The target is a cytoplasmic protein from Gammaproteobacteria, or possibly one domain of it. Its site is a mostly helical surface, bordered by loops, that mixes nonpolar and polar side chains. The binder is a 122-residue nanobody, and both chains are numbered sequentially as shown, without an antibody numbering scheme. Every structure and binding effect described here is computed, not measured.

Target sequence: MAWELESLSKCLSSNANWNVSIDGDCLSITDEDGLDAYVAISGDQILVETLLFATDTVTDVAALNEQILRTHQFVPLTTVAITAIEGQSYYMAFGALSARSTEDSVLLEVETLFANVPVLLQAYAEYLN

Starting nanobody: EVQLVESGGGVVQPGGSLRLSCAASGFTLSDFVNYWYRQAAGIERELIASILRDGRTYYVDSVKGRFTISRDNSENTMYLQMNSLRAEDTGLYYCASLNLYPSDDYPPGRYWGQGTLVTVSS

A model of the two together, with the target as the first chain:
Amino acid sequence: MAWELESLSKCLSSNANWNVSIDGDCLSITDEDGLDAYVAISGDQILVETLLFATDTVTDVAALNEQILRTHQFVPLTTVAITAIEGQSYYMAFGALSARSTEDSVLLEVETLFANVPVLLQAYAEYLN
Amino acid sequence: EVQLVESGGGVVQPGGSLRLSCAASGFTLSDFVNYWYRQAAGIERELIASILRDGRTYYVDSVKGRFTISRDNSENTMYLQMNSLRAEDTGLYYCASLNLYPSDDYPPGRYWGQGTLVTVSS
Repeated sequence: MAWELESLSKCLSSNANWNVSIDGDCLSITDEDGLDAYVAISGDQILVETLLFATDTVTDVAALNEQILRTHQFVPLTTVAITAIEGQSYYMAFGALSARSTEDSVLLEVETLFANVPVLLQAYAEYLN
Repeated sequence: EVQLVESGGGVVQPGGSLRLSCAASGFTLSDFVNYWYRQAAGIERELIASILRDGRTYYVDSVKGRFTISRDNSENTMYLQMNSLRAEDTGLYYCASLNLYPSDDYPPGRYWGQGTLVTVSS
């Protein structure tokens, strides 16, 4: 089935613990602990993203990148990348789903990403100013 | 050598309680992130609870309010207290530990126990 932003918003709103709103071309989700995620449909993918921290707050970028590359495969359903937003670079946690994913898979992806974000922040904390 | 050994599984009636244990050897549990997963027949293994190095806990919605993860650092053991059990809680329960730090002693990765069976039947 093809997802649209409105149907995706209805799906994600079925979780009573999340505050879901449409924000331009994406969805903004806030969990009960105040973590934010953004969900977008991009061609044949659904992308779920949470910004972790700016690259300019990292004391040793090369060392952190090495750790991420060696370890992100062990974080279920979530990976870590660097992205640019308005000329600023950020580390982000994200997942990519097929646009054909079931409702249950979409819900699981978002729930799992929220569970992983604190784990990642704690693991990378020693690299931050 | 890293080992995780689950115990405490068994048969219980709906509404009952069980306490699972996961004893660790070869590493210190509080240095890693620790998890409980479960696997019902025909379903992928699913995360149900986690406890971070600093003691923060997280639960999936289906167990929130019924299950409690905890860790006893002096015994190098973690626990899953399962209350108000339902038939859908039946499955193999696995403990796991996650190392995201490069180390000469322990490679990064996820370390798994063998599982303990929980059956909730009326």

In the starting model, CDR3 lies across the target's Gln67, Thr71, Phe74, Val75, Pro76 and Ala123, while CDR1 and CDR2 meet the helix carrying Pro118, Val119 and Gln122. In the nanobody framework, Asp61 hydrogen-bonds to target Asn15 and Asn17, and Lys64 forms a salt bridge with target Glu32. Each candidate is compared with its parent sequence, the best design up to that point.

The first candidate, Y101M, replaces a CDR3 tyrosine that rests against target Ala123 and hydrogen-bonds to the backbone of Gln122. For this variant, the predicted affinity declines sharply. The model no longer places the binder on the target with confidence. Flexible methionine probably cannot supply the shape and support of the tyrosine ring.

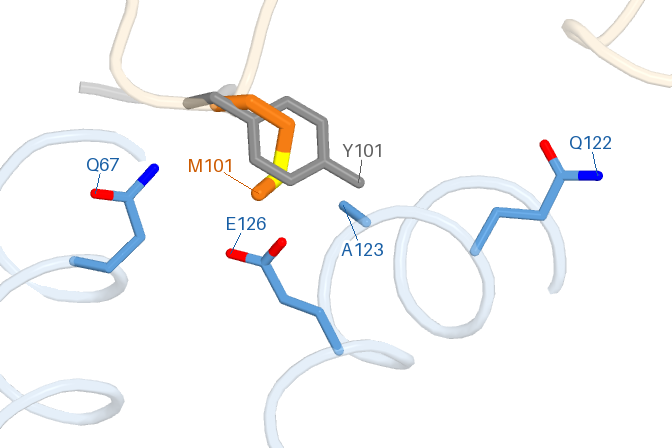
Y101M beside target Gln67, Gln122, Ala123 and Glu126, with the old side chain gray, the new one orange and target residues blue. Here and below, any dashes link polar atoms that lie close in one sampled model; the text goes by what most predictions agree on, which may be fewer bonds.

R110F changes a CDR3 arginine that lies against target Pro76. The binder with R110F is predicted to outbind the parent sequence by a wide margin, and the mutation is carried forward. Phe110 keeps the proline contact, and binder Pro102 gains one with target Arg70. An aromatic face likely suits the nonpolar proline ring better than a long, charged chain does.

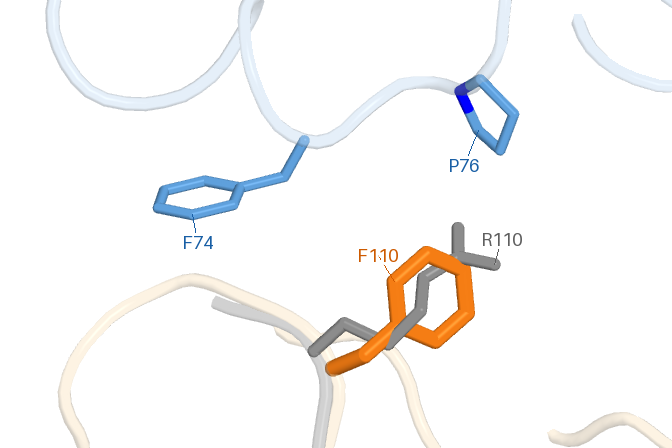
R110F with target Phe74 and Pro76.

L100S alters a CDR3 leucine whose side chain sits among target Thr71, Val75 and Ala123 and whose backbone hydrogen-bonds to Gln67. When introduced into this binder, it severely impairs predicted binding. No reliable bound arrangement emerges. Serine could in principle make the same backbone bond, so the likelier cause is the loss of nonpolar bulk between those target residues.

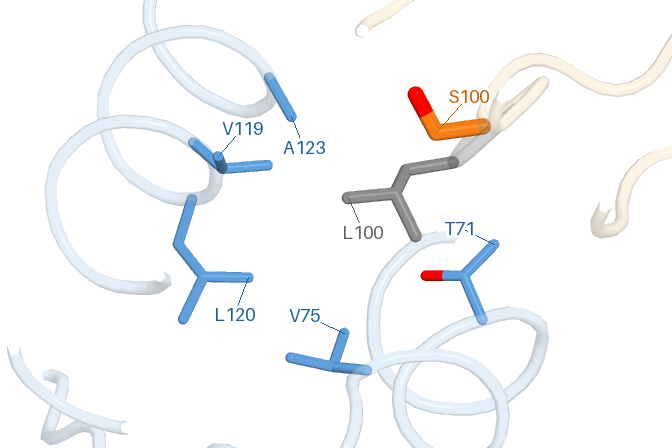
L100S laid onto the parent's pose, with target Thr71, Val75, Val119, Leu120 and Ala123.

Y35F removes the hydroxyl from a CDR1 tyrosine that only grazes target Val119. The variant is expected to bind far less avidly than the parent sequence. Phe35 makes no consistent contact with the target. Losing so faint a contact hardly explains the result, and the hydroxyl may instead help organize the binder's own surface.

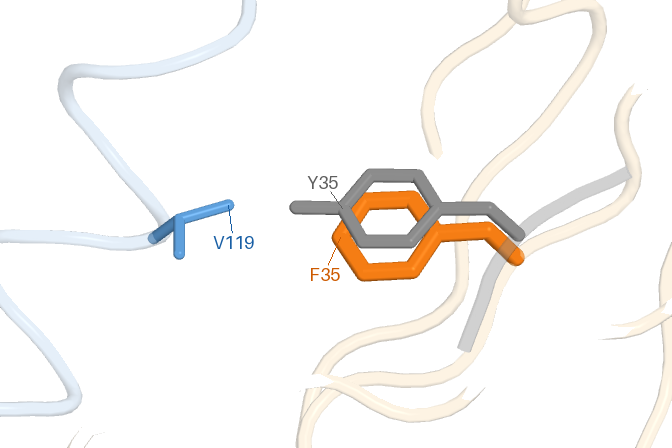
Y35F next to target Val119.

L98Y puts a large ring in place of a CDR3 leucine that lightly brushes target Phe74. With it in place, the modelled binder holds the target much more loosely. Tyr98 just reaches target Val75, and the whole binder shifts: its Val33 loses target Val119, and its Leu52 loses both Pro118 and Val119. The ring appears too bulky to fit without prying CDR1 and CDR2 off the helix.

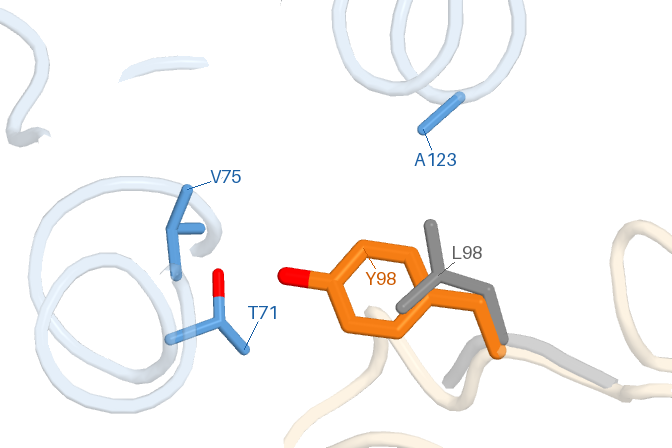
L98Y with the parent binder laid onto the new pose, showing target Thr71, Val75 and Ala123.

D54N neutralizes a CDR2 aspartate that lies against target Gln122 and hydrogen-bonds to it through both backbone and side chain. What follows for predicted binding is impairment. Asn54 retains only the side-chain bond, while binder Pro102 picks up target Thr71. A neutral amide is probably a weaker partner for the glutamine than a carboxylate.

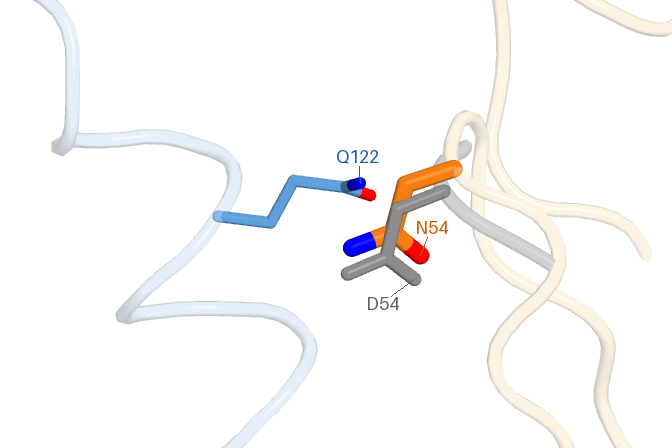
D54N beside target Gln122.

F110Y adds a hydroxyl to the CDR3 ring resting on target Pro76. For this variant, the computed affinity declines. Tyr110 makes only glancing contact with target Phe74 and Pro76. Together with the arginine comparison, this suggests that the spot prefers a side chain without a polar tip.

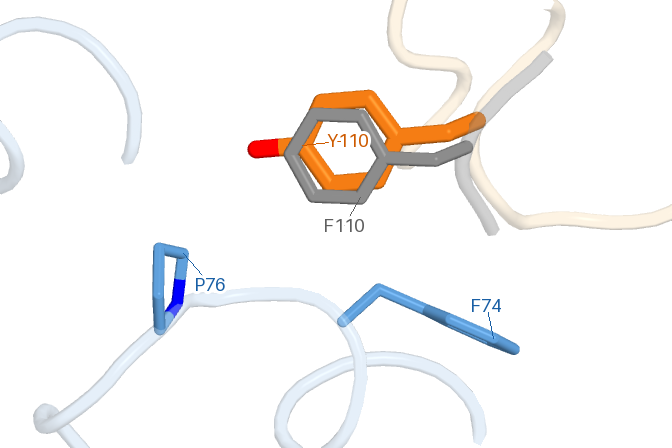
F110Y with target Phe74 and Pro76.

L98M returns to the CDR3 leucine at the edge of target Phe74. The binder with L98M is predicted to underperform the parent sequence. Met98 settles against target Phe74 and Val75, but binder Asp54 loses its close packing with target Gln122, as does binder Pro102 with target Arg70. As with tyrosine, a longer side chain here seems to disturb the fit elsewhere.

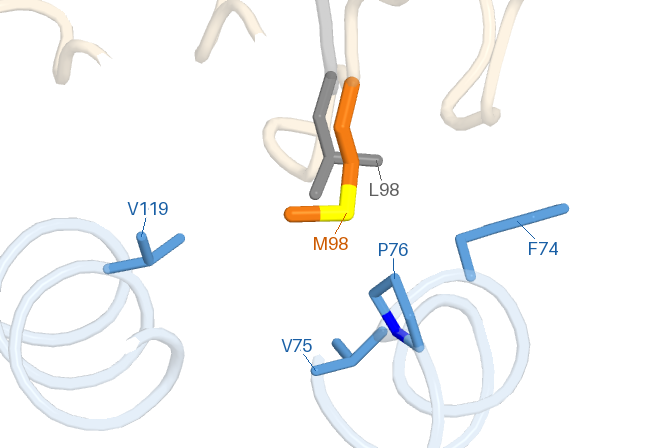
L98M among target Phe74, Val75, Pro76 and Val119.

P102L replaces the CDR3 proline that contacts target Gln67 and Arg70. Introduced into this binder, it improves predicted binding, and it joins R110F in the parent sequence. Leu102 keeps both contacts and extends to target Glu66, plausibly covering the aliphatic stems of these polar side chains. That gain seems to outweigh two losses: binder Leu100 leaves target Thr71, and binder Tyr101 gives up a hydrogen bond it had been making to the backbone of target Ala123.

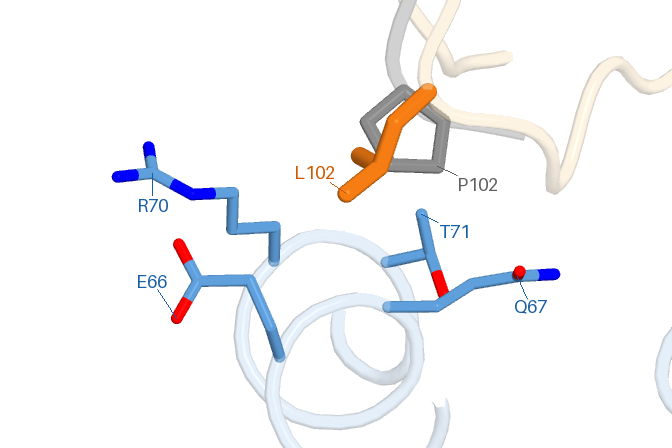
P102L with target Glu66, Gln67, Arg70 and Thr71.

R53I changes a CDR2 arginine that hydrogen-bonds to target Gln122 through its backbone. The variant is expected to bind less avidly than the parent sequence. Ile53 makes the same bond, so the contacts do not explain the decline. A branched, nonpolar residue may simply suit this loop less well.

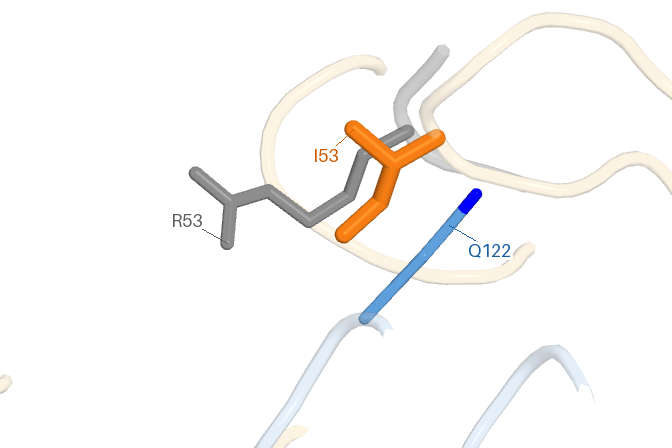
R53I near target Gln122.

G109T adds a side chain to a CDR3 glycine that skims target Phe74. With threonine there, the binder is predicted to hold the target much more loosely. This happens even though Thr109 makes fuller contact with that phenylalanine. The loop may need a backbone conformation that is easy for glycine and strained for a beta-branched residue.

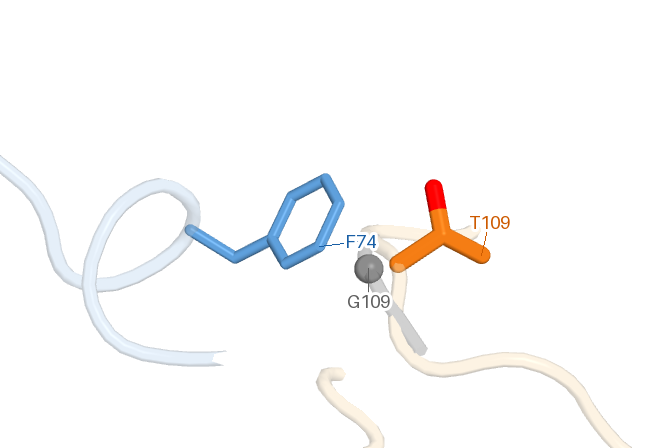
G109T beside target Phe74.

R56K exchanges one positive residue for another in CDR2, where the arginine has marginal contact with target Pro118 and Gln122. The predicted result is essentially no net effect on binding, and the parent sequence keeps its arginine. Lys56 lightly touches target Asp33 and Pro118. Both side chains appear peripheral enough to be interchangeable.

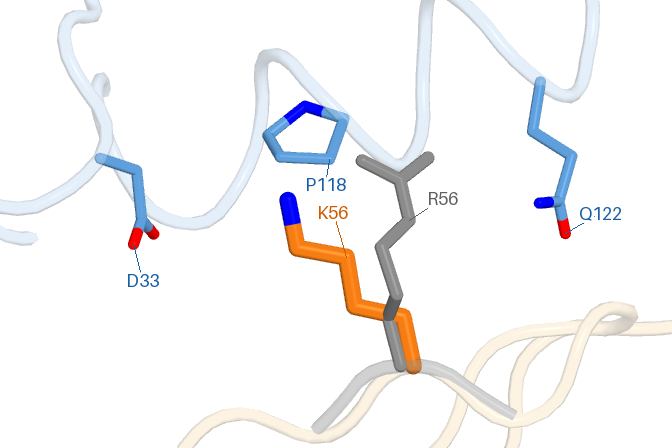
R56K with target Asp33, Pro118 and Gln122.

Y58N shortens a CDR2 tyrosine that, in the current parent sequence, hydrogen-bonds to target Glu111 and leans on Ala115. The computed affinity holds roughly steady, and the mutation is not carried forward. Asn58 keeps only a faint contact with the alanine, but binder Asp61 is no longer close to the like charge of target Glu111. Relief of that repulsion may offset the lost interactions.

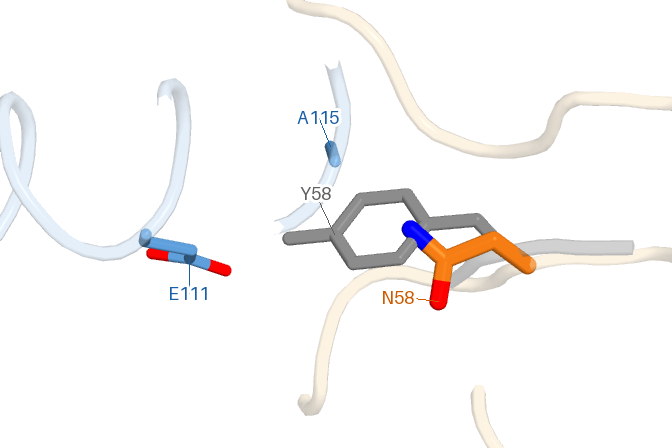
Y58N near target Glu111 and Ala115.

D54K reverses the charge of the CDR2 aspartate that sits against target Gln122 and hydrogen-bonds to it. The binder with D54K is predicted to fall far short of the parent sequence. Lys54 scarcely meets the glutamine, and although binder Arg56 gains a salt bridge to target Asp33 and closer contact with Pro118, these do not compensate. Both substitutions at this position point to a need for a short, strong hydrogen-bond acceptor.

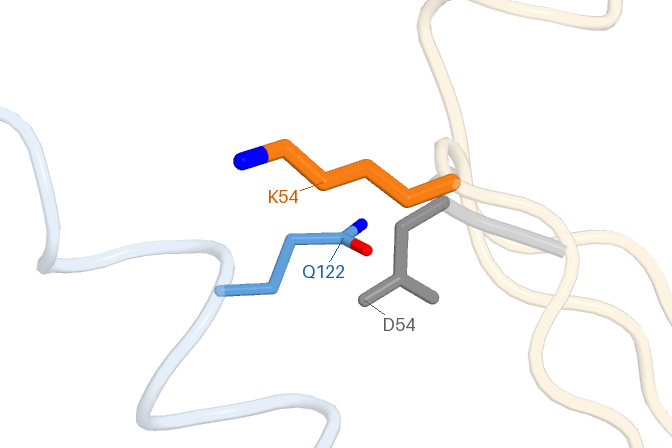
D54K beside target Gln122.

Y35N places a small polar residue at the CDR1 tyrosine bordering target Val119. In this binder, the mutation greatly impairs modelled binding. Asn35 has no lasting target contact, though binder Asp54 regains its backbone hydrogen bond to target Gln122. Since neither a bare ring nor a short polar group substitutes, the whole tyrosine probably has a structural role that its target contacts do not reveal.

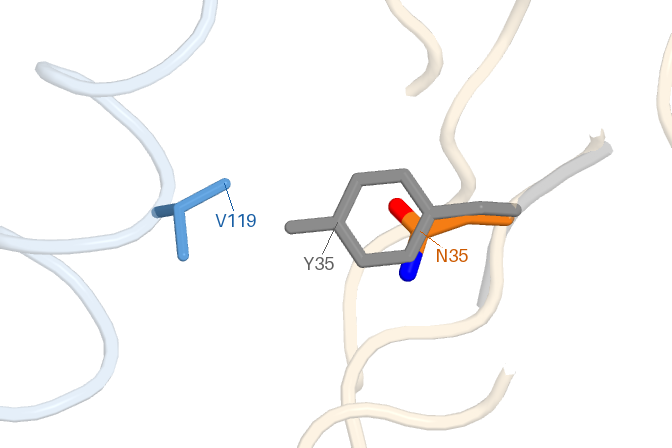
Y35N next to target Val119.

Y101I replaces the CDR3 tyrosine, whose contact in this parent sequence is with target Ala123. The variant is expected to bind less avidly than its parent. Ile101 still lies against the alanine, so no lost contact accounts for the difference. Taken with the methionine result, this suggests that a broad ring fits here better than an aliphatic chain.

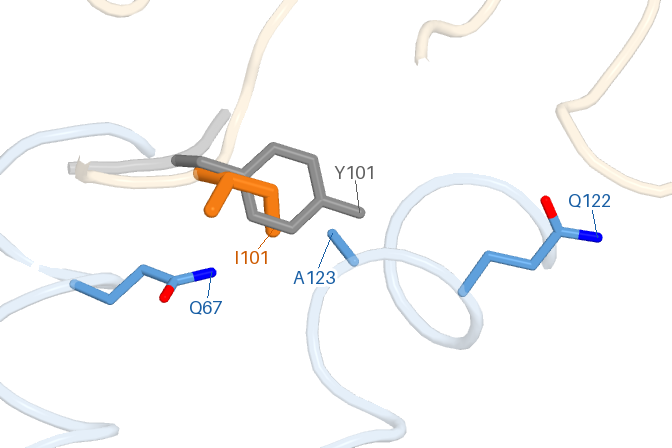
Y101I with target Gln67, Gln122 and Ala123.

V33F enlarges a CDR1 valine that sits against target Val119. With phenylalanine there, the binder is predicted to hold the target more tightly, and the mutation is kept. Phe33 spans target Val119, Gln122 and Ala123, and binder Asp54 recovers its backbone hydrogen bond to Gln122. The ring likely fills space along adjacent helical turns that valine cannot reach.

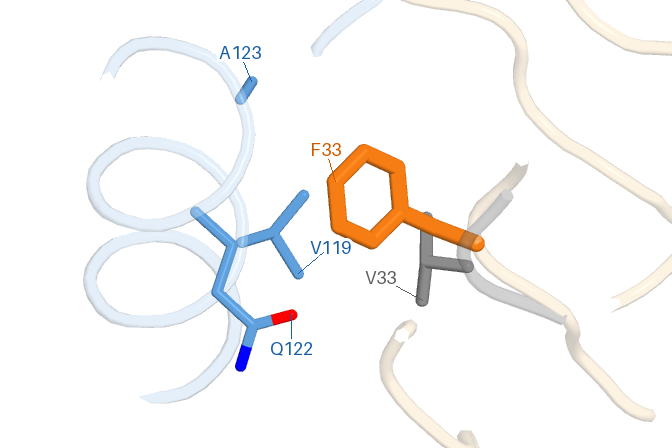
V33F with target Val119, Gln122 and Ala123.

The best design overall is V33F+P102L+R110F. Its interface is modelled with confidence, and its predicted binding is far better than that of the starting nanobody.

Final sequence: EVQLVESGGGVVQPGGSLRLSCAASGFTLSDFFNYWYRQAAGIERELIASILRDGRTYYVDSVKGRFTISRDNSENTMYLQMNSLRAEDTGLYYCASLNLYLSDDYPPGFYWGQGTLVTVSS

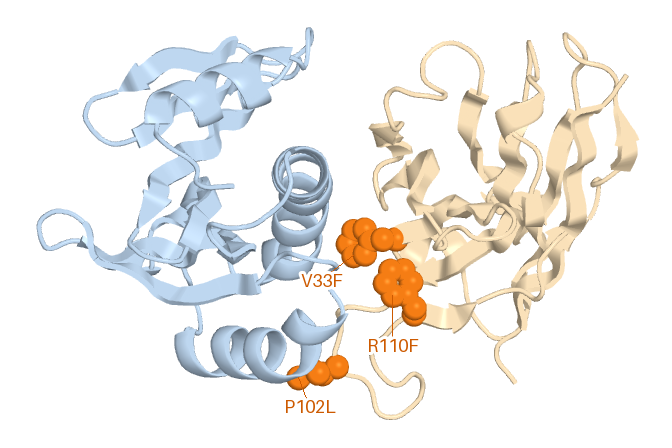
The whole final complex, with the target pale blue, the binder pale orange and the side chains of V33F+P102L+R110F as orange spheres.

The predictions favor a binder that covers this site with well-fitted, largely nonpolar side chains. Binder Phe33 lies along target Val119, Gln122 and Ala123. In CDR3, Leu100 sits between target Val75 and Ala123, Tyr101 adds a ring against that alanine, Leu102 covers target Glu66, Gln67 and Arg70, and Phe110 meets target Pro76. The main polar anchor is target Gln122, held by binder Asp54 and the backbone of Arg53. Binder Leu52 and Pro108 add packing and Lys64 keeps its salt bridge, though their contributions are untested.

The predictions also favor keeping binder Tyr35, Arg53, Leu98 and Gly109, although their contacts say little about why these particular residues matter. Positions 56 and 58 each tolerate the one substitution tried. The changes to avoid are a small polar residue at 100, aliphatic replacements at 101, a polar or charged tip at 110, loss of the carboxylate at 54, and longer side chains at 98 or added bulk at 109, where more local contact can come with weaker predicted binding.